# Reading the interface of a minibinder against a GDSL esterase/lipase

The surface covered by this binder is largely hydrophobic: an exposed strand near the target's N-terminus, with helices and loops alongside that are rich in leucine, isoleucine and methionine. The target is a GDSL esterase/lipase from Triticinae, and the binder is a 64-residue miniprotein.

Target sequence: MGARMFGIINTGPVGCVPRVRVLNATGACNDGMNRLAAGLAAAIKSGLATMLTTTRLPGLKYSLADSFAASRANFDNPQAAGFVNADSACCGSGRLGAEGKCIRNATLCSDRDAYAFFDNVHPSQRAAEMSAHALFVDGPTQVTAPISFKELSQHA

Starting binder sequence: RIEVTTETKGKVAIVNIHLTPDDDEDDDEVPEEAVDALEEVLESFMDDKDDEGKLVIINLNLLV

Backbone model:
């Protein structure tokens, strides 16, 4: 009767954003936040699979993006994703560019497309475009399950 | 603590589910609340005839 097609973007490794990293003297990701985020991501995946077996959501079709795994891989090996920097903000101030917000006179990196994060919490435009494109990839590098956003949109 | 926002443009709706863990919550309570909130969002869009044919994008955000 209503909507039947749902694209679901699961939570990512929030402990790795520059605003969180800057609180660690080493600049490392916050493991506690990432453990919580990973557990949440797993619960969402399992919960959706269970919802498919209920009668309360008849005709539910979804595509779930495993943003935690995909983003973590990019942070662990940024050069493979084409980034020079995956732990610092392009625009900001202080350590990792992340102690201050991106304001009018903040420090700005010379190539925002080489940074995974534009400011202390937001992805760069290039990182966001890569993430969106990844939702529509079918085949062995697919980050979505059980179907891609491309397949989801084709059923509309 | 769960906050849900929805923005609609034509045949696309964008839903943000923001999850803020409390200091005194068990690790299990945040995931259970998130699954419940997601199920409620799905039911709401599936029951509303005005949403027929929409592609609904749902972002799950754990707030730091």
């Amino acid at each position: 009767m209503g909507a039947r097609m749902f694209g679901i973007i699961n939570t990512g490794p929030v402990g790795c954003v520059p605003r969180v990293r800057v609180l660690n003297a080493t600049g490392a990701c916050n493991d506690g936040m990432n453990r919580l985020a990973a557990g949440l991501a797993a619960a969402i995946k399992s919960g959706l699979a269970t919802m498919l077996t209920t009668t309360r959501l008849p005709g539910l079709k979804y595509s779930l993006a495993d943003s935690f795994a995909a983003s973590r891989a990019n942070f662990d090996n940024p050069q493979a994703a084409g980034f020079v920097n995956a732990d610092s903000a392009c625009c900001g101030s202080g350590r990792l560019g992340a102690e201050g917000k991106c304001i009018r006179n903040a420090t700005l990196c010379s190539d925002r497309d080489a940074y995974a994060f534009f400011d202390n919490v937001h992805p760069s435009q290039r990182a966001a475009e890569m993430s969106a494109h990844a939702l529509f990839v079918d085949g062995p590098t697919q980050v979505t399950a059980p179907i891609s956003f491309k397949e989801l949109s084709q059923h509309a | 603590r769960i906050e849900v926002t929805t923005e609609t443009k034509g045949k696309v709706a964008i839903v943000n589910i923001h999850l803020t863990p409390d200091d005194d919550e068990d690790d299990d309570e945040v995931p259970e609340e998130a699954v419940d909130a997601l199920e409620e969002v799905l039911e709401s869009f599936m029951d509303d005839k005005d949403d027929e044919g929409k592609l609904v994008i749902i972002n799950l955000n754990l707030l730091v």

The binder's third strand pairs with the target strand running from M5 to I9, while its helix lies across the target's L40, I44, L48 and L57. Every structure and binding outcome here is predicted by computer, and none has been measured. Each mutant is compared with the parent sequence, meaning the best design up to that point. Substitutions always refer to the binder.

## E52L/I58W

Binder E52 sits in a loop against target G2, while I58 hydrogen-bonds through its backbone to target G7 and I9 and rests on I8. What happens when both become larger or greasier?

The mutant is far less likely to bind, by the model. No reliable placement of the binder emerges, so there are no new contacts to read. Tryptophan may be too bulky for the paired strands, but E52L could share the blame.

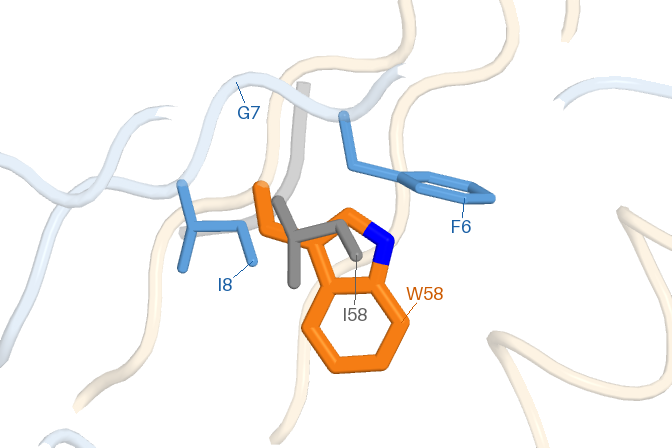
I58W near target F6, G7 and I8, with the old side chain gray, the new one orange and target residues blue. Here and below, any dashes link polar atoms that lie close in one sampled model; only those that persist from model to model count as bonds in the text.

## L42M/M46F/G53S

On the binder helix, L42 and M46 both touch target F6, L57 and L60; the loop residue G53 only grazes target G2. Does reshaping this cluster matter?

Predicted binding stays about level. M42 extends to target I8, L48 and M51, and F46 reaches R4 and P58 but gives up the backbone hydrogen bond to G2. S53 hardly engages. Gains and losses may cancel, and the parent sequence stays.

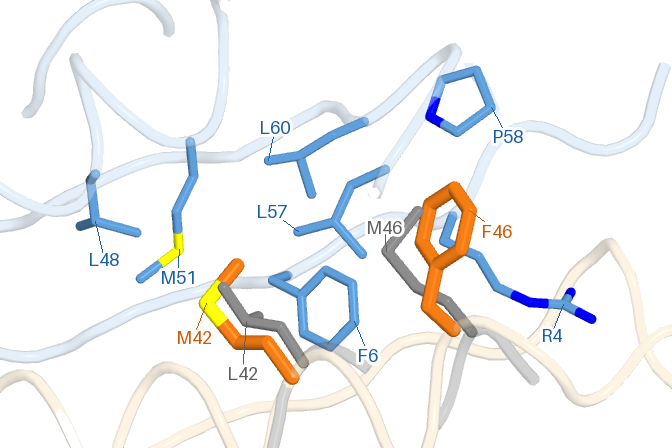
M46F and L42M among target R4, F6, L48, M51, L57, P58 and L60.

## M46W/L60T

Binder M46 leans on target F6, L57 and L60. The binder's own L60, on the third strand, pairs with target I9 and touches N10 and I44. How do a bigger ring and a small polar residue fare here?

Together they are predicted to diminish binding. W46 spreads over the target loop from L57 to L60, and T60 adds hydrogen bonds to target I9 and T11. However, the bond to target G2 goes, and binder V35 and L38 leave target I44. The new contacts apparently do not make up for the old.

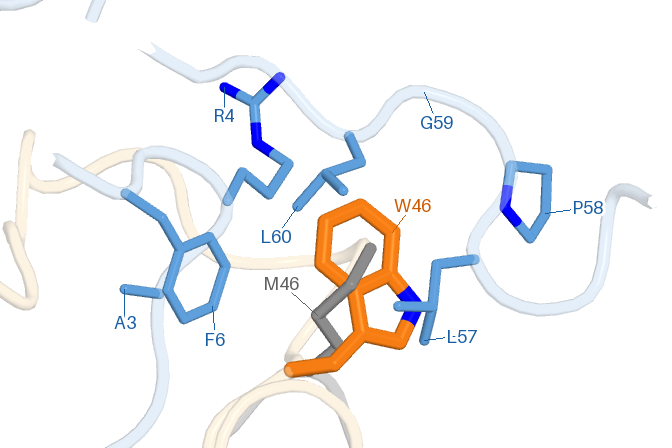
M46W beside target A3, R4, F6 and the loop from L57 to L60.

## E43R/L55K/I58V

Binder E43 lies against target L57, L55 against M5 and L152, and I58 against I8. What follows from adding positive charges and trimming the isoleucine?

The model makes binding less likely. R43 puts its charge near target R56, K55 makes only glancing contact, and V58 keeps its backbone bonds but loses I8. Repulsion or lost hydrophobic packing could each be responsible.

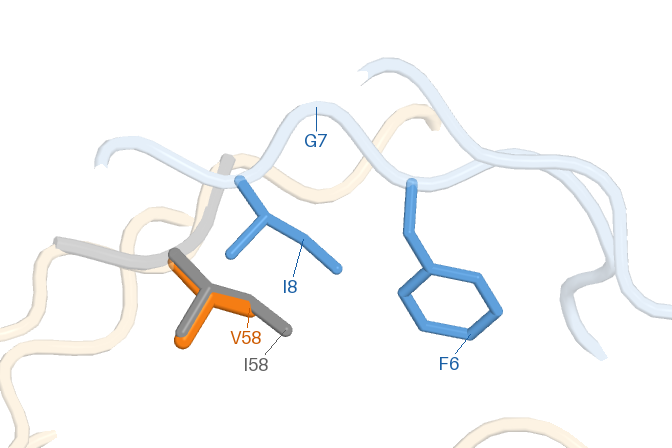
I58V opposite target F6, G7 and I8.

## K49P/D51N/L60N

In the binder loop, K49 touches target M1 and D51 forms a backbone hydrogen bond with A3. Binder L60 contacts target I9, N10 and I44. Does the interface notice when all three change?

Predicted binding is essentially unchanged, so nothing is carried forward. P49 makes little contact, and N51 rests on target A3 without the hydrogen bond. N60 keeps the strand pairing and extends it to target T11, perhaps offsetting the helix's lost contacts with I44.

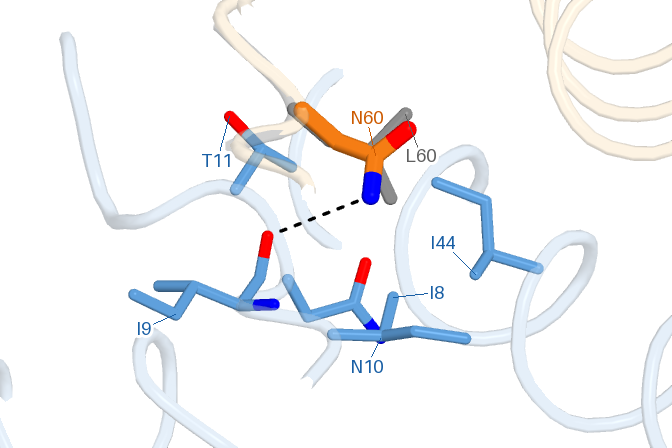
L60N with target I8, I9, N10, T11 and I44.

## A34L/M46R/D51N

Binder A34 scarcely reaches target L40 and I44. M46 lies on target F6, L57 and L60, and D51 bonds to the backbone of A3. What do two longer side chains and one neutralized acid do?

They are predicted to boost binding, and this mutant becomes the parent sequence. L34 now sits against target L40 and I44, plausibly filling space that alanine left empty. R46 keeps the backbone bond to G2 and the contacts with L57 and L60, and adds a hydrogen bond to the backbone of target R56. N51 again rests on A3. The credit cannot be divided, although D51N has already appeared in a mutant with no gain.

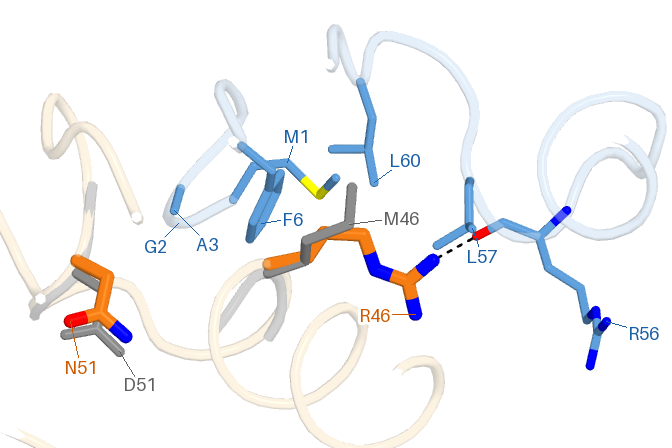
M46R and D51N near target M1, G2, A3, F6, R56, L57 and L60.

## L42A/E52R

In the new parent sequence, L42 touches target F6 and E52 touches G2. What comes of shrinking the first and reversing the charge of the second?

Binding is about as likely as before, by the model, and the parent sequence stays. A42 still reaches target F6, and R52 hydrogen-bonds to the backbone of M1. With both methionine and alanine tolerated, position 42 seems flexible about size.

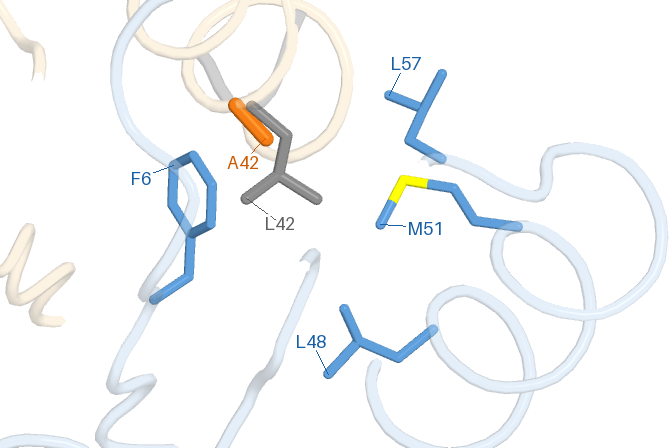
L42A facing target F6, L48, M51 and L57.

## V35A/N51D

Binder V35 meets target A43 and I44, and N51 rests on A3. How much can a shorter helix side chain and a restored aspartate change?

This pair is predicted to diminish binding sharply. D51 recovers its backbone bond to target A3, but A35 loses A43 and only brushes I44. Since aspartate at 51 belonged to the starting design, the missing valine bulk is the likelier cause, though neither substitution is tested alone.

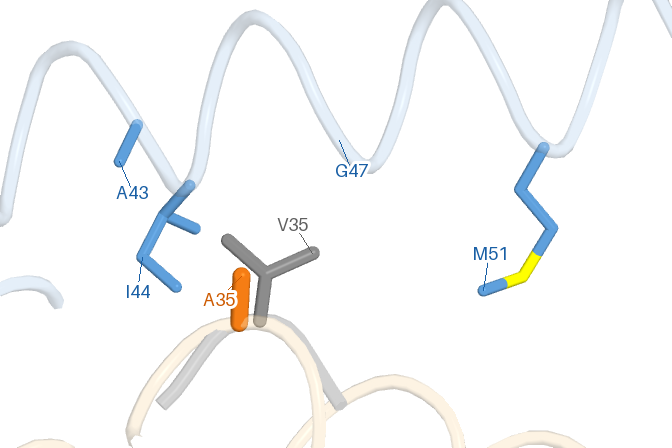
V35A against target A43, I44, G47 and M51.

## L19F/L55V

Binder L19, on the second strand, touches target L40, while L55 lies against M5 and L152. Are other hydrophobic residues interchangeable with these leucines?

By the model, the mutant is much less likely to bind. F19 still contacts target L40, but V55 falls short of M5 and L152. Lysine also failed to hold those contacts, suggesting that position 55 needs both reach and hydrophobicity. The ring at 19 may carry a cost of its own.

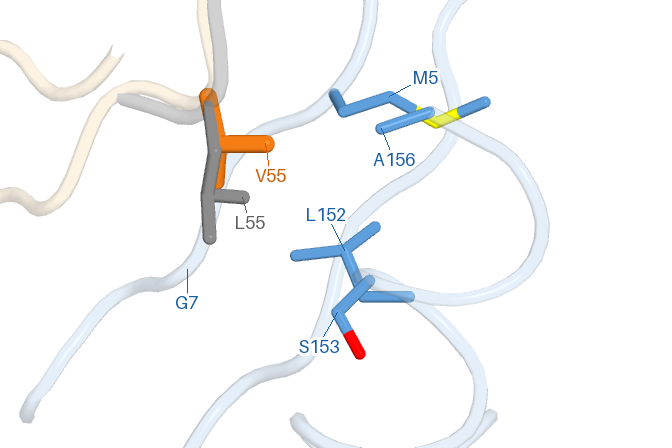
L55V near target M5, G7, L152, S153 and A156.

## P31A/N61R

Binder P31, early in the helix, touches target L40, whereas N61 on the third strand has no lasting target contact. What do alanine and arginine make of these positions?

The model expects them to boost binding, and they pass into the parent sequence. A31 only skims target L40 and A43, R61 only skims T11, and binder D27 gains contact with target L36. These contacts do not readily explain the gain. Replacing proline might let the helix settle differently, but that is conjecture.

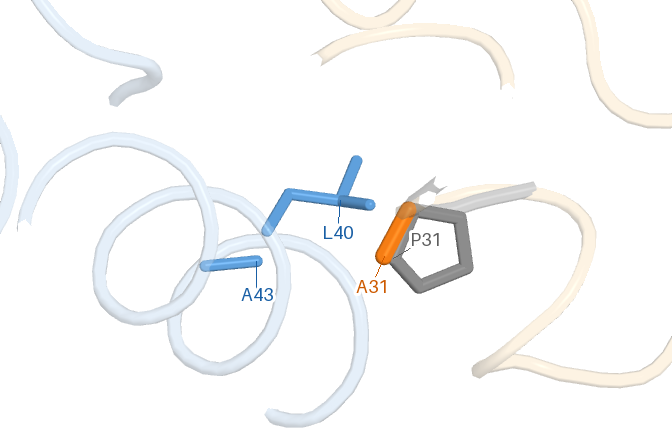
P31A beside target L40 and A43.

## L60N/R61K

Binder L60 now touches target I8, N10 and I44 while pairing with I9, and R61 grazes T11. Does the strand respond to asparagine and lysine here?

The prediction hardly moves, leaving the parent sequence in place. N60 loses target I8 and N10 but keeps I44 and adds a hydrogen bond to the I9 backbone, which may compensate. K61 stays as peripheral as the arginine.

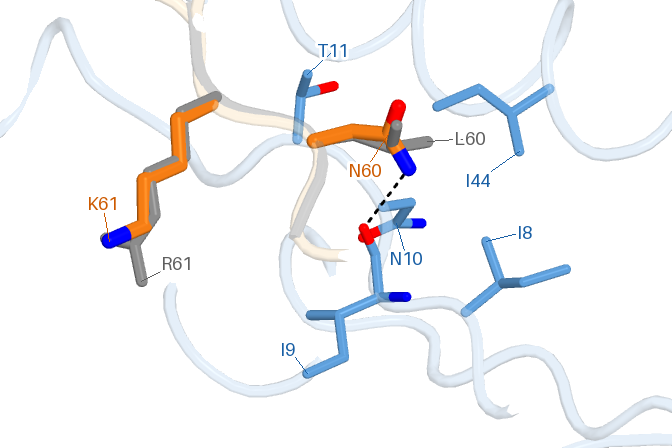
L60N and R61K along target I8, I9, N10 and T11, with I44.

## E43F/F45V/R61S

Binder E43 contacts target L57, F45 lies on F6 and bonds to the A3 backbone, and R61 grazes T11. What if the aromatic ring moves from 45 to 43 and the arginine becomes serine?

Binding becomes less likely in the model. F43 and V45 keep the same target partners, and S61 loses touch with the target. The contacts explain little, though valine presumably covers F6 less fully and is less suited to a helix.

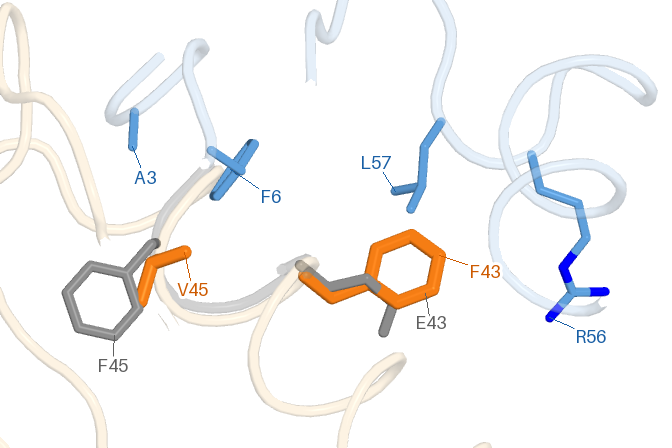
F45V and E43F near target A3, F6, R56 and L57.

## E43Y/R46N

Binder E43 touches target L57, and R46 lies on L57 and L60 with a backbone bond to G2. How does the helix manage without these two charges?

The substitutions are predicted to leave binding much as it is, and are not kept. Y43 adds contact with target T55. N46 gives up the leucines but retains the G2 bond and gains one to the A3 backbone. The salt bridge from binder E39 to target R56 also disappears, so neither it nor arginine at 46 looks indispensable.

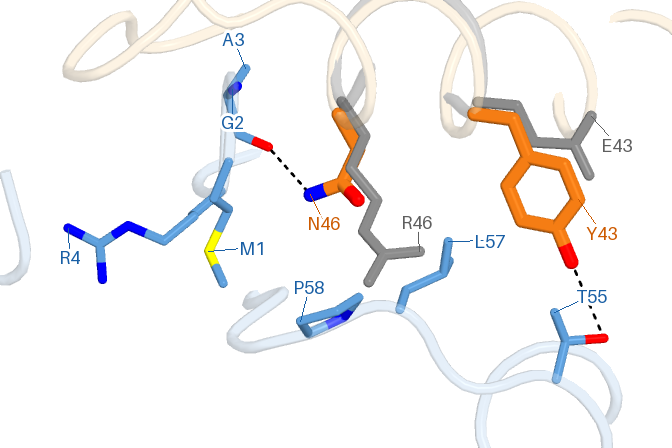
R46N and E43Y with target M1, G2, A3, R4, T55, L57 and P58.

## L38A/L42M

Binder L38 sits against target I44 and L48, and L42 against F6 and L57. What is the effect of shortening one and lengthening the other?

The exchange is predicted to diminish binding. M42 reaches target F6, I8 and M51, but A38 loses I44 and scarcely meets L48. Elsewhere, binder L19 leaves target L40. Because L42M appeared earlier without a net penalty, the gap at 38 is the stronger suspect.

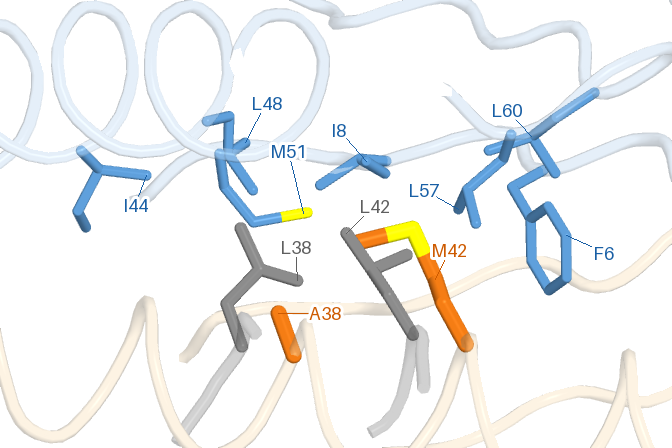
L42M and L38A among target F6, I8, I44, L48, M51, L57 and L60.

## R46M/E52A/L60N

Binder R46 lies on target L57 and L60, E52 hovers near the target's first residues, and binder L60 touches I8, N10 and I44. What happens when methionine returns alongside alanine and asparagine?

The model finds little difference, and the parent sequence holds. M46 contacts target R4 and F6 as well as the leucines, A52 rests on G2, and N60 again bonds to the I9 backbone. Binder V35 and L38 lose target I44, while binder E43 gains a salt bridge to R56. The changes seem to balance.

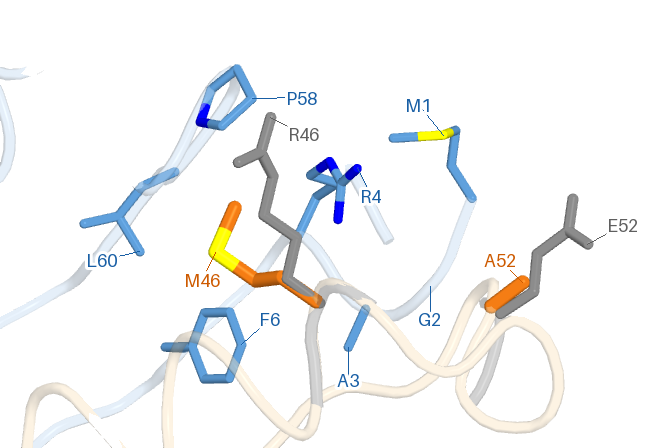
R46M and E52A near target M1, G2, A3, R4, F6, P58 and L60.

## E52I/I58W

Binder E52 makes only slight contact with target M1, G2 and A3, while I58 pairs with G7 and I9 and touches I8. How does tryptophan behave with this parent sequence and a different partner?

Here the mutant is less likely to bind, by the model. I52 settles on target M1 and G2. W58 preserves the strand pairing and reaches target I44, while binder V35 and L38 lose that residue. The ring may be crowding the helix away, which would also fit the earlier I58W result, although both mutants carry a hydrophobic residue at 52.

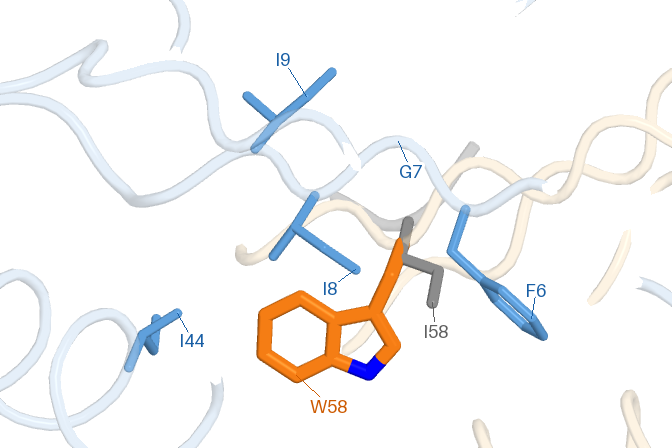
I58W beside target F6, G7, I8, I9 and I44.

## R46K/E52M

Binder R46 bonds to the target G2 backbone and lies on L57 and L60, and E52 remains at the fringe. Can lysine stand in for arginine while methionine replaces the acid?

These substitutions are predicted to diminish binding. K46 loses the G2 bond and its close contact with both leucines, and M52 gains nothing firm. Binder N51 and I57 also lose target A3 and F149. Positive charge alone seems insufficient at 46, though M52 may contribute to the decline.

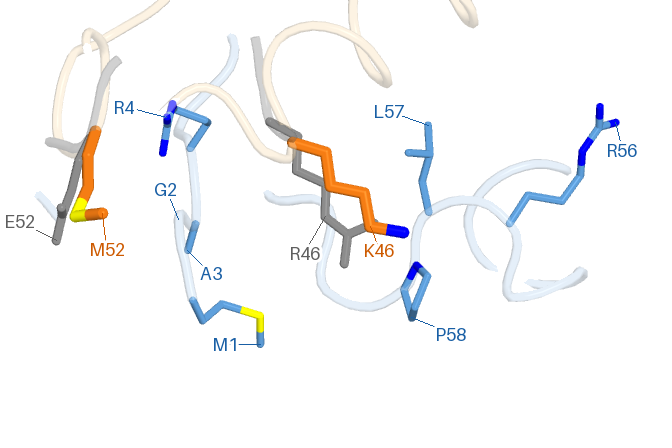
R46K and E52M near target M1, G2, A3, R4, R56, L57 and P58.

## What this target wants from a binder

The best design carries P31A/A34L/M46R/D51N/N61R. It is far more likely to bind than the starting design, by the model, and its interface is predicted with confidence.

Best binder sequence: RIEVTTETKGKVAIVNIHLTPDDDEDDDEVAEELVDALEEVLESFRDDKDNEGKLVIINLRLLV

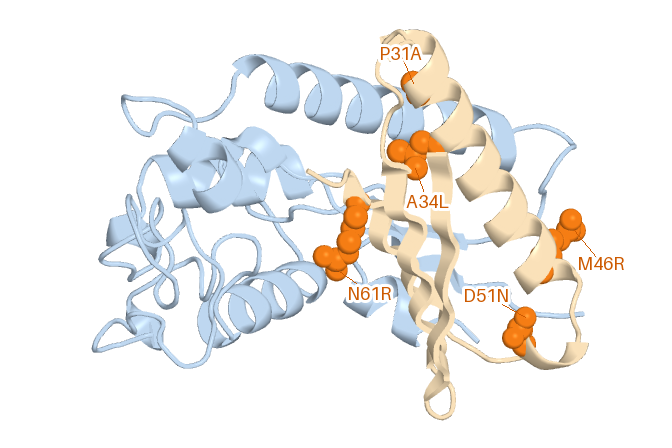
The whole complex, with the target pale blue, the binder pale orange and side chains that differ from the start as orange spheres.

The predictions favor a paired strand backed by close hydrophobic packing. Binder V56, I58 and L60 make backbone bonds along target M5, G7 and I9. Leucine suits position 55, against target M5 and L152, and isoleucine suits 58, against I8. Binder I57 covers target F149, and L62 and V64 cover the patch around target V14, though these three are never varied.

On the helix, the predictions favor medium-sized aliphatic side chains, L34, V35 and L38, over target L40, A43, I44 and L48, with F45 on target F6. Position 46 accepts arginine, methionine, asparagine or phenylalanine in the combinations tried, but mutants with tryptophan or lysine there fare worse. Position 42 tolerates different sizes, and 60 tolerates asparagine. A31 and R61 arrive together with a predicted gain whose cause is unclear.

The predictions argue against shrinking 35, 38, 45 or 55, changing the size of 58, placing a large hydrophobic residue at 52, or putting arginine at 43 near target R56. Every mutant combines substitutions, so these preferences remain inferences to be checked one at a time.